User: The target is a transcriptional regulator with an XRE-family HTH domain, from Amycolatopsis.
Target sequence: MHEATPELGAALRAARKNAHWGVRELARRVGVHPAVISSWELGHRTPKPLDVAGILGALGVVGEQRQWILRMALTADLDRSLPGG
Starting nanobody, numbered sequentially along the chain: QVKLEESGGGLVQAGGSLRLSCAASERISSTSAVAWFRQAPGAEREFVAVIGWSSGVTYYADSVKGRFTISRDNAKVTVYLQMNNLKREDTAVYFCAVNENSGGISDPRGYDYWGQGTQVTVSS

Folding the sequences together gives this model.
Amino acid sequence: MHEATPELGAALRAARKNAHWGVRELARRVGVHPAVISSWELGHRTPKPLDVAGILGALGVVGEQRQWILRMALTADLDRSLPGG
Amino acid sequence: QVKLEESGGGLVQAGGSLRLSCAASERISSTSAVAWFRQAPGAEREFVAVIGWSSGVTYYADSVKGRFTISRDNAKVTVYLQMNNLKREDTAVYFCAVNENSGGISDPRGYDYWGQGTQVTVSS
């Protein structure tokens, strides 16, 4: 079974590191506990697409990279909400 | 270390089709993105298309949308680029590359492993 959640987490972590932000700073900016950011980045939880959009906005991610990450977020959200097969 | 081997390039008339393959020597990490780039003589490497190895999510450069399709076969550890309705401006060396953390999909500097390239030449 292919899953987008771990891949999405890695892309979010890379975006944060490329912007030179720490987990705590990002958590404060988007209004969540730092553990939530860590959980998303490690693929332990699937962020909702609105959470992903907020992270990308805070980090200044635009253009092709933004579109690709959002497409992953939508795929991950759909996978999470579908009945288990 | 992952080794990538492209194949399927060649000479084709405008309007024609080619299918490129990129076989990896080892398993590709589930967090990886695999992309095709191309480079015409005297130009910088240009992003063409990318696929998430685990997710199957794709993204295309505007210049190839609707004409090219990227796909993968996880079991064969292979990525493909189906190129239809080829144009003279598609002439280039095509490279496959792996970005293990899925960051910076259109930036060649984000890619950790590269193939040797395969030449595609589109004639009139």
Both the structures and the effects on binding discussed here are computed estimates, and no experiment has tested them.

User: Round one is isoleucine 105 to serine, in CDR3. Ile105 packs on the target's Trp68, and its backbone hydrogen-bonds to the target's Gln65. True or false: the serine variant is predicted to outperform the working design in binding?

Expert: False; it is predicted to bind worse, so Ile105 stays. Ser105 loses the Trp68 packing and the backbone bond, keeping only a marginal contact with Gln65. The likely reason is that a small polar side chain can't replace a greasy one against a tryptophan.

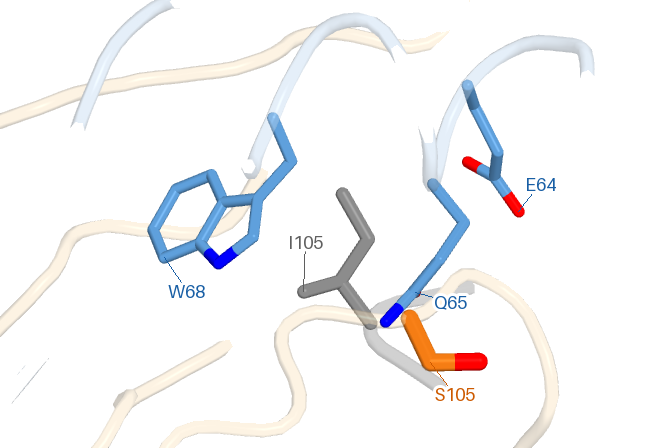
Isoleucine 105 to serine, with the old side chain in gray, the new one in orange and the target's Glu64, Gln65 and Trp68 in blue. Only one of the repeated predictions is pictured each time, with dashes for its possible hydrogen bonds; the text counts only contacts that most of the models share.

User: Next, asparagine 101 to aspartate, also in CDR3. Asn101 only grazes the target's Ala10, Ala11 and Ala14. What would you expect this to do to the strength of binding, if anything?

Expert: Probably strengthen it, by the predictions, so Asp101 joins the working design. Its backbone now bonds with the backbone of the target's Ala11, and it packs on Ala14. Nearby, the backbone of Trp53 gains a bond to the target's Glu7, while Ser102's backbone bond moves from Gln65 to Trp68 and Ile105's bond to Gln65 is lost. The closer fit to the alanines may explain the gain; the contacts don't show what the negative charge itself adds.

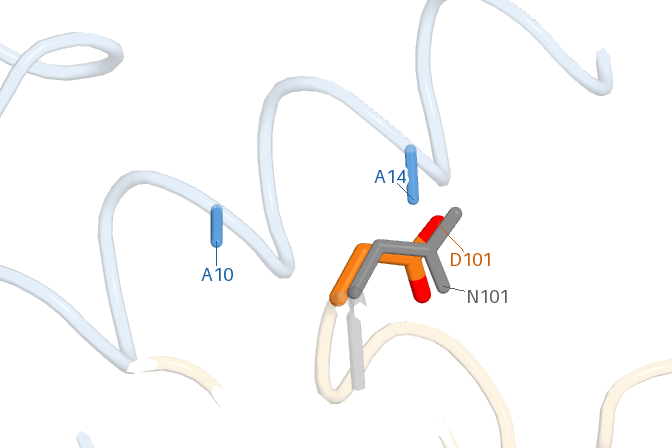
Asparagine 101 to aspartate, beside the target's Ala10 and Ala14.

User: Now valine 57 to serine, in CDR2. Val57 packs on the target's Trp68, Arg71 and Thr75. Tell me what the replacement does to predicted affinity.

Expert: It lowers it, and Val57 is kept. Ser57 still packs on Trp68 but no longer on Arg71 or Thr75. Serine is probably too small and too polar to cover the surface that valine covers.

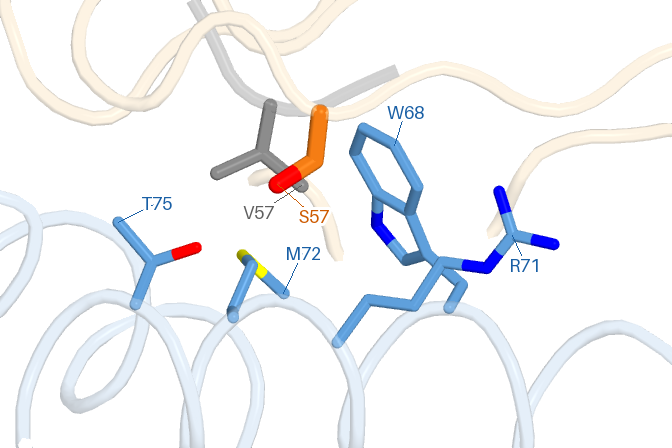
Valine 57 to serine, with the target's Trp68, Arg71, Met72 and Thr75.

User: Glycine 52 to serine, in CDR2. Gly52 sits near the target's Glu7 and Trp68 with little real contact. True or false: serine is predicted to bind better here?

Expert: False; it is predicted to underperform, and Gly52 stays. Yet Ser52 hydrogen-bonds to Glu7 and packs on Trp68, so the contacts alone would suggest a gain. They don't explain this result.

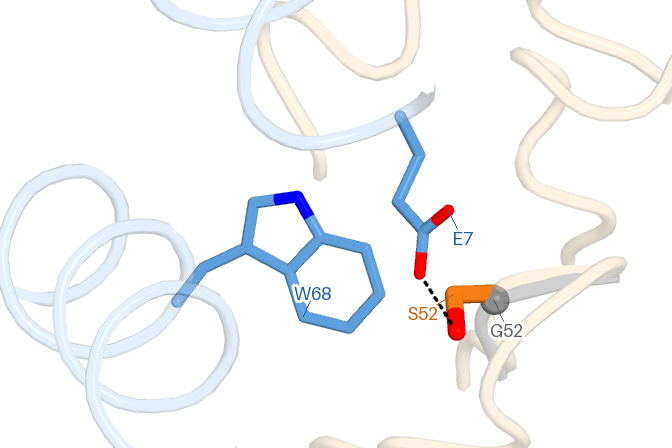
Glycine 52 to serine, near the target's Glu7 and Trp68.

User: This round pairs two replacements: glycine 52 to leucine and isoleucine 105 to leucine. Gly52 is still only lightly in contact, while Ile105 packs on the target's Glu64 and Trp68. What would you expect for binding?

Expert: A large predicted weakening, so neither is adopted. The model no longer places the binder reliably, which leaves no new contacts to read. Leucine's bulk at 52 may be part of the trouble, but the pair can't be separated.

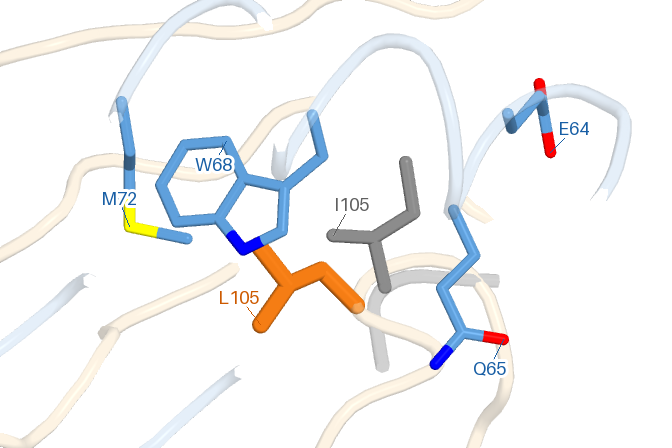
Isoleucine 105 to leucine, laid onto the earlier design's pose, with the target's Glu64, Gln65, Trp68 and Met72.

User: Another pair: serine 54 to lysine and aspartate 101 to isoleucine. Ser54 packs on the target's Glu3 and its backbone bonds to Glu7; Asp101 has its Ala11 backbone bond and Ala14 packing. What happens to predicted affinity?

Expert: It drops, and both original residues stay. Lys54 is left with faint contacts to Glu3 and Glu7, despite a charge opposite to theirs, and Ile101 merely brushes Ala10 and Ala14. Losing anchors at both places probably matters, though the share of each is unknown.

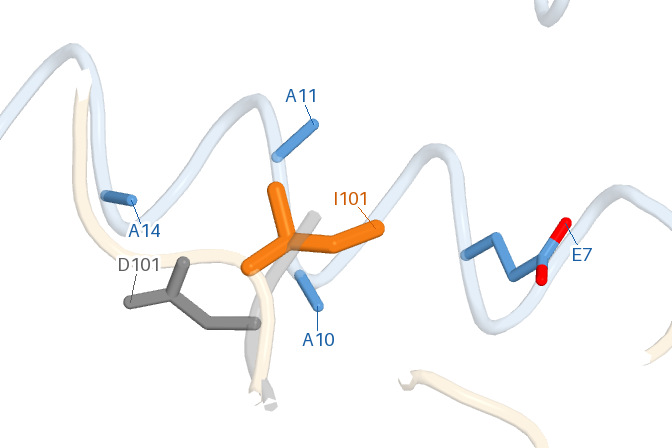
Aspartate 101 to isoleucine, with the target's Glu7, Ala10, Ala11 and Ala14.

User: Valine 57 to methionine comes together with aspartate 101 to serine. Val57 packs on the target's Trp68, Arg71 and Thr75, and Asp101 holds Ala11 and Ala14 as before. True or false: the pair is predicted to beat the working design?

Expert: False; it is predicted to bind less well, and neither is carried forward. Met57 packs on Trp68, Arg71 and Met72, exchanging Thr75 for Met72, while Ser101 gives up its earlier contacts and packs on Ala10. Tyr59 also loses its packing on Gln67 and Arg71. The lost contacts at 101 and 59 may outweigh what methionine reaches, but the two effects aren't isolated.

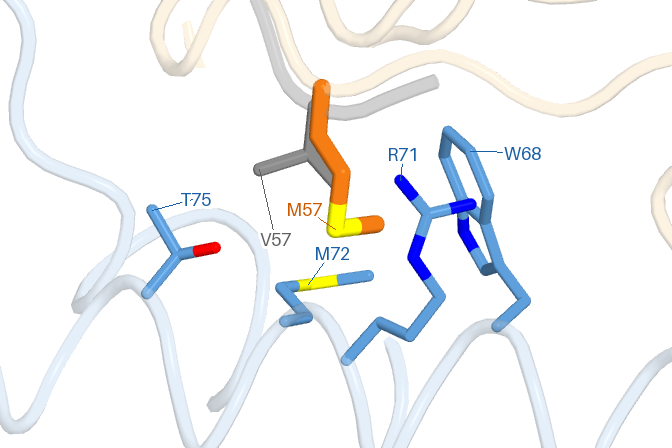
Valine 57 to methionine, with the target's Trp68, Arg71, Met72 and Thr75.

User: Back to glycine 52, this time to proline. The glycine lies close to the target's Glu7 and Trp68 without packing firmly on either. What would you expect?

Expert: Much weaker binding, according to the prediction, so the glycine remains. No dependable placement on the target survives. Proline is bulkier and more rigid than glycine, which probably suits this tight spot poorly.

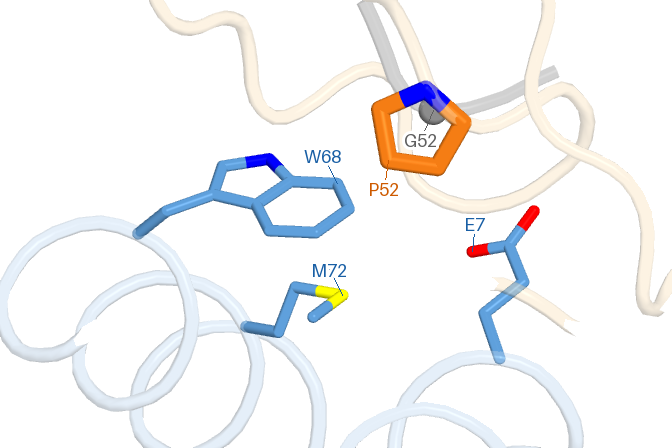
Glycine 52 to proline, with the target's Glu7, Trp68 and Met72.

User: Serine 54 to aspartate, then. Ser54 packs on the target's Glu3, with a backbone bond to Glu7. What does this do to predicted affinity?

Expert: It lowers it sharply, and Ser54 stays. Asp54 keeps the backbone bond but brings a negative charge close to Glu7, which is also negative. That repulsion is the likely reason.

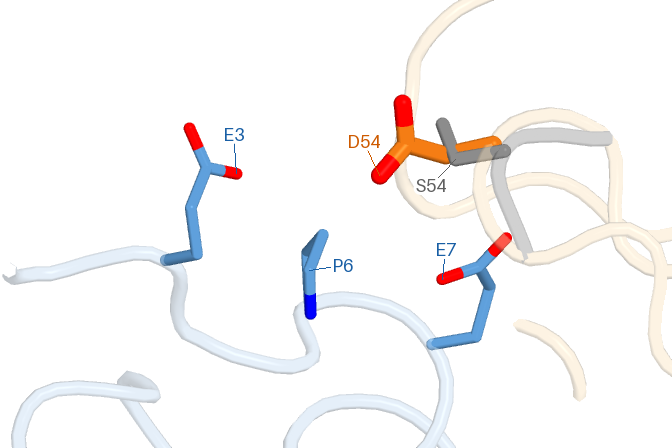
Serine 54 to aspartate, beside the target's Glu3, Pro6 and Glu7.

User: Tyrosine 59 to arginine, in CDR2. Tyr59 packs on the target's Glu64, Gln67, Trp68 and Arg71. True or false: arginine is predicted to do better?

Expert: False; weaker binding is predicted, and the tyrosine is kept. Arg59 still packs on Glu64, Gln67 and Trp68 and hydrogen-bonds to Gln67, but its positive charge sits near that of Arg71. Asp101 also loses its contacts with Ala11 and Ala14. Like charges probably contribute to the loss.

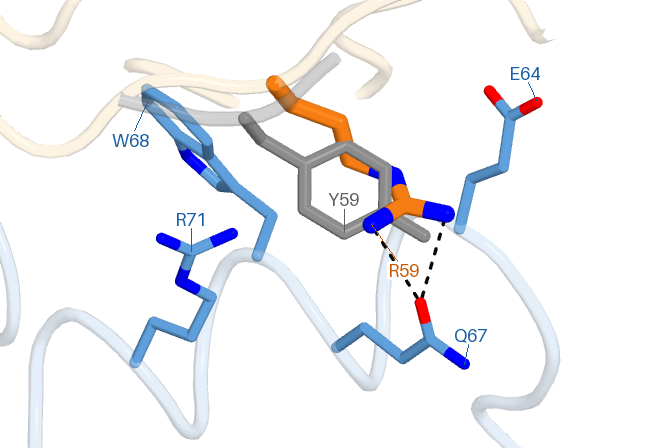
Tyrosine 59 to arginine, with the target's Glu64, Gln67, Trp68 and Arg71.

User: Serine 102 to asparagine, in CDR3. Ser102 packs on the target's Met72, and its backbone bonds to Trp68. What change in binding would you expect?

Expert: A predicted strengthening, so Asn102 enters the working design. It packs on Ala11, Trp68 and Met72, its side chain hydrogen-bonds to Trp68, and its backbone bonds to Gln65. Asp101 gives up its contacts with Ala11 and Ala14 in this model. The larger polar side chain probably helps by packing and bonding at once.

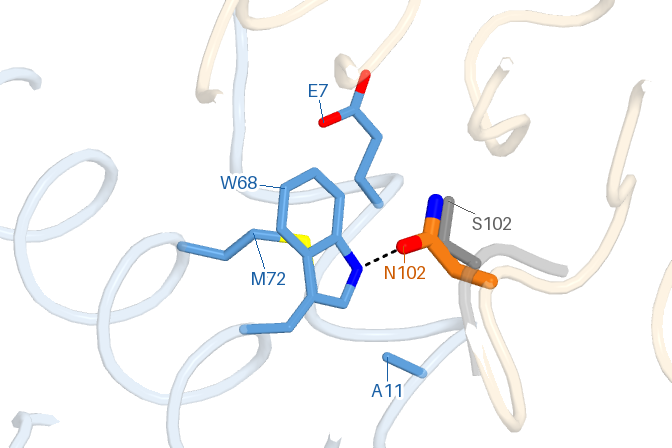
Serine 102 to asparagine, with the target's Glu7, Ala11, Trp68 and Met72.

User: Glycine 110 to alanine, in CDR3. Gly110 has no steady contact with the target. What does the replacement do to predicted affinity?

Expert: It leaves it about the same, and the glycine is retained. Ala110 makes no steady contact either, although Ser106 loses its packing on Glu64. So small a change away from the target would be expected to matter little.

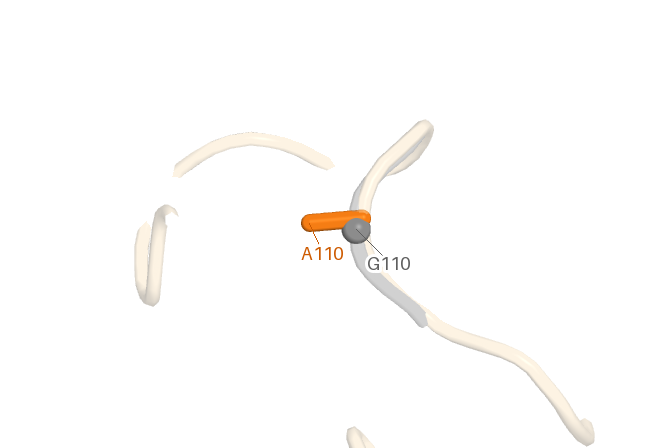
Glycine 110 to alanine, with no target residue close enough to be drawn.

User: Now valine 50 to tryptophan, in CDR2, with serine 106 to arginine, in CDR3. Val50 packs on the target's Trp68; Ser106 packs on and hydrogen-bonds to Glu64. True or false: this pair is predicted to outperform the working design?

Expert: False; it is predicted to fall far behind, and both replacements are dropped. The binder has no trustworthy position on the target. Two much larger side chains probably crowd the interface, but which does the damage can't be told.

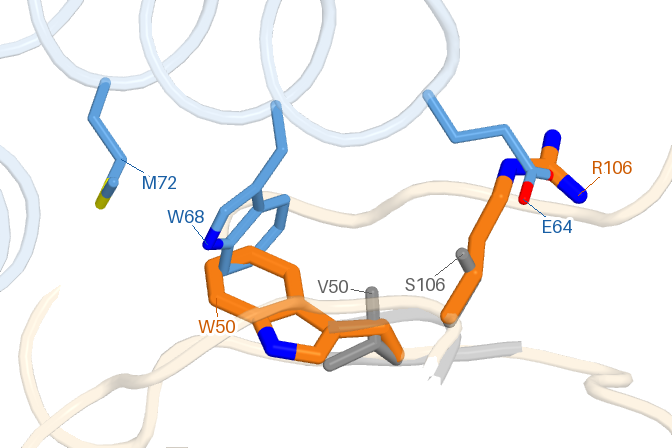
Serine 106 to arginine and valine 50 to tryptophan, laid onto the earlier design's pose, with the target's Glu64, Trp68 and Met72.

User: Glycine 103 to isoleucine, in CDR3. Gly103 lies near the target's Ala14 and Gln65 but contacts them only weakly. What would you expect?

Expert: Probably nothing: the two designs are predicted to tie, and Gly103 stays. Ile103 packs on Ala14 and Ala15, but Asn102 loses its packing on Ala11 and Tyr59 its packing on Gln67. The gains and losses may cancel.

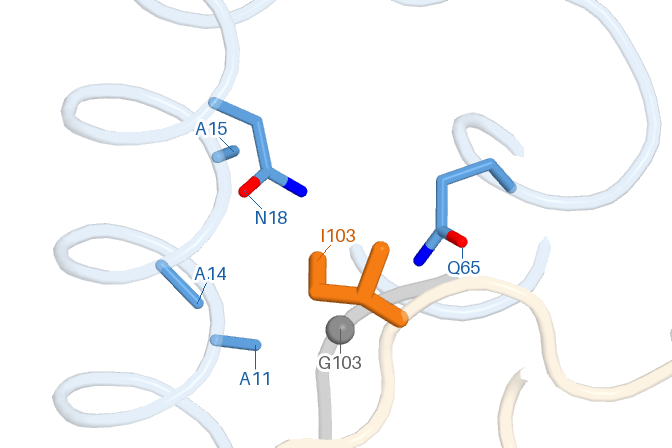
Glycine 103 to isoleucine, with the target's Ala11, Ala14, Ala15, Asn18 and Gln65.

User: A CDR3 pair: isoleucine 105 to valine and serine 106 to threonine. Ile105 packs on the target's Trp68 and its backbone bonds to Gln65; Ser106 packs on and hydrogen-bonds to Glu64. What happens to predicted affinity?

Expert: It rises, and both replacements are carried forward. Val105 and Thr106 keep all of those contacts, while Asn102 loses its packing on Trp68. The contact pattern therefore doesn't explain the gain, nor can it be credited to either residue.

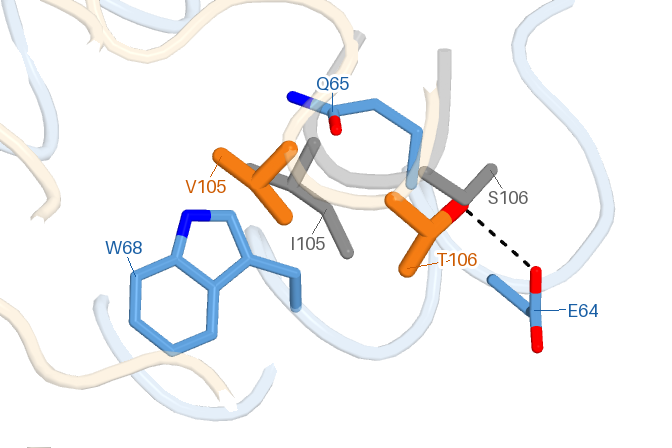
Isoleucine 105 to valine and serine 106 to threonine, with the target's Glu64, Gln65 and Trp68.

User: Isoleucine 51 to tyrosine, in CDR2, plus glycine 103 to asparagine. Ile51 barely reaches the target's Trp68, and Gly103 has only light contact with Ala14 and Gln65. True or false: the pair is predicted to improve binding?

Expert: False; it is predicted to weaken it, and neither is kept. Tyr51 adds only a slight touch on His2, and Asn103 packs on Ala14. Meanwhile Trp53 loses its backbone bond to Glu7 and Val57 its packing on Thr75. Those losses may explain the drop, but not which replacement causes them.

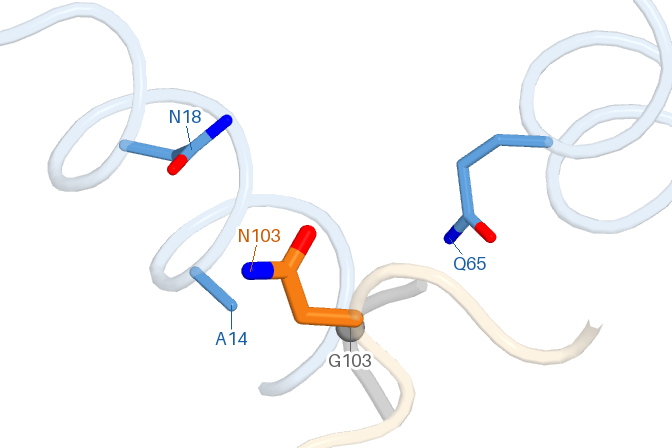
Glycine 103 to asparagine, with the target's Ala14, Asn18 and Gln65.

User: Glycine 104 to asparagine, with threonine 106 back to serine. Gly104's backbone bonds to the target's Gln65; Thr106 packs on and hydrogen-bonds to Glu64. What would you expect?

Expert: Weaker binding, by the predictions, so Gly104 and Thr106 remain. Asn104 packs on Gln65 but loses the backbone bond, whereas Ser106 keeps both contacts with Glu64. The lost bond is a plausible cause, though the pair leaves the threonine's role open.

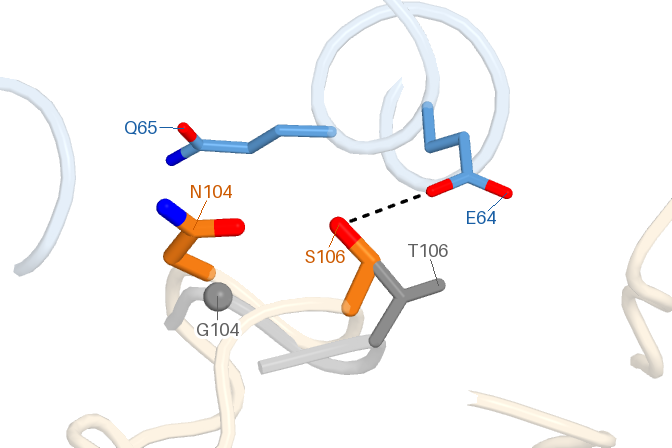
Threonine 106 to serine and glycine 104 to asparagine, with the target's Glu64 and Gln65.

User: Which design stands best at the end?

Expert: The one carrying Asp101, Asn102, Val105 and Thr106, predicted to bind far better than the starting nanobody.
Final design: QVKLEESGGGLVQAGGSLRLSCAASERISSTSAVAWFRQAPGAEREFVAVIGWSSGVTYYADSVKGRFTISRDNAKVTVYLQMNNLKREDTAVYFCAVNEDNGGVTDPRGYDYWGQGTQVTVSS

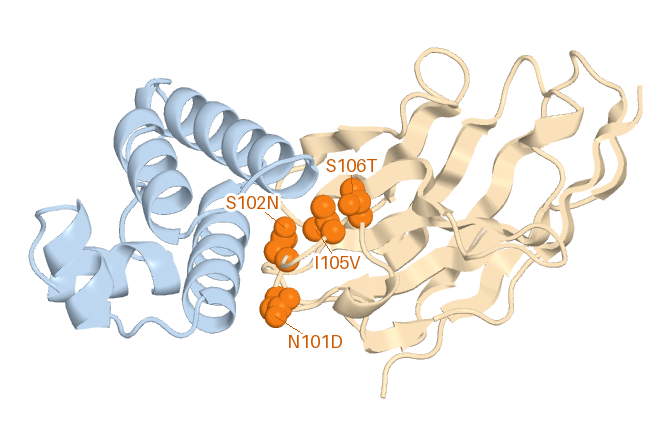
The whole final complex, with the target in pale blue, the binder in pale orange and the side chains that differ from the start as orange spheres.

User: So what does this target want from a binder?

Expert: The predictions favor a snug, mostly greasy surface around the target's Trp68. Val50, Val57, Tyr59 and Val105 supply it. Serine is too little at 57 or 105, and arginine at 59 meets Arg71. Larger residues at 50 and 57 fare badly only in pairs, so doubt remains there.

Around Glu7, avoid negative charge: aspartate at 54 is heavily penalized. Lysine there also loses, though alongside a change at 101, so small, neutral serine is the safer choice. Keep glycine at 52, where serine, proline and, within a pair, leucine all do worse.

In CDR3, asparagine at 102 suits the patch formed by Ala11, Trp68 and Met72, and a small hydroxyl residue at 106 can bond to Glu64. Threonine there is favored only as part of a pair. Gly104 offers a backbone bond to Gln65. Aspartate at 101 is favored over asparagine, but its early contacts don't persist in the final model, so its benefit is less well explained. Positions 103 and 110 offer little: isoleucine at the first and alanine at the second change almost nothing.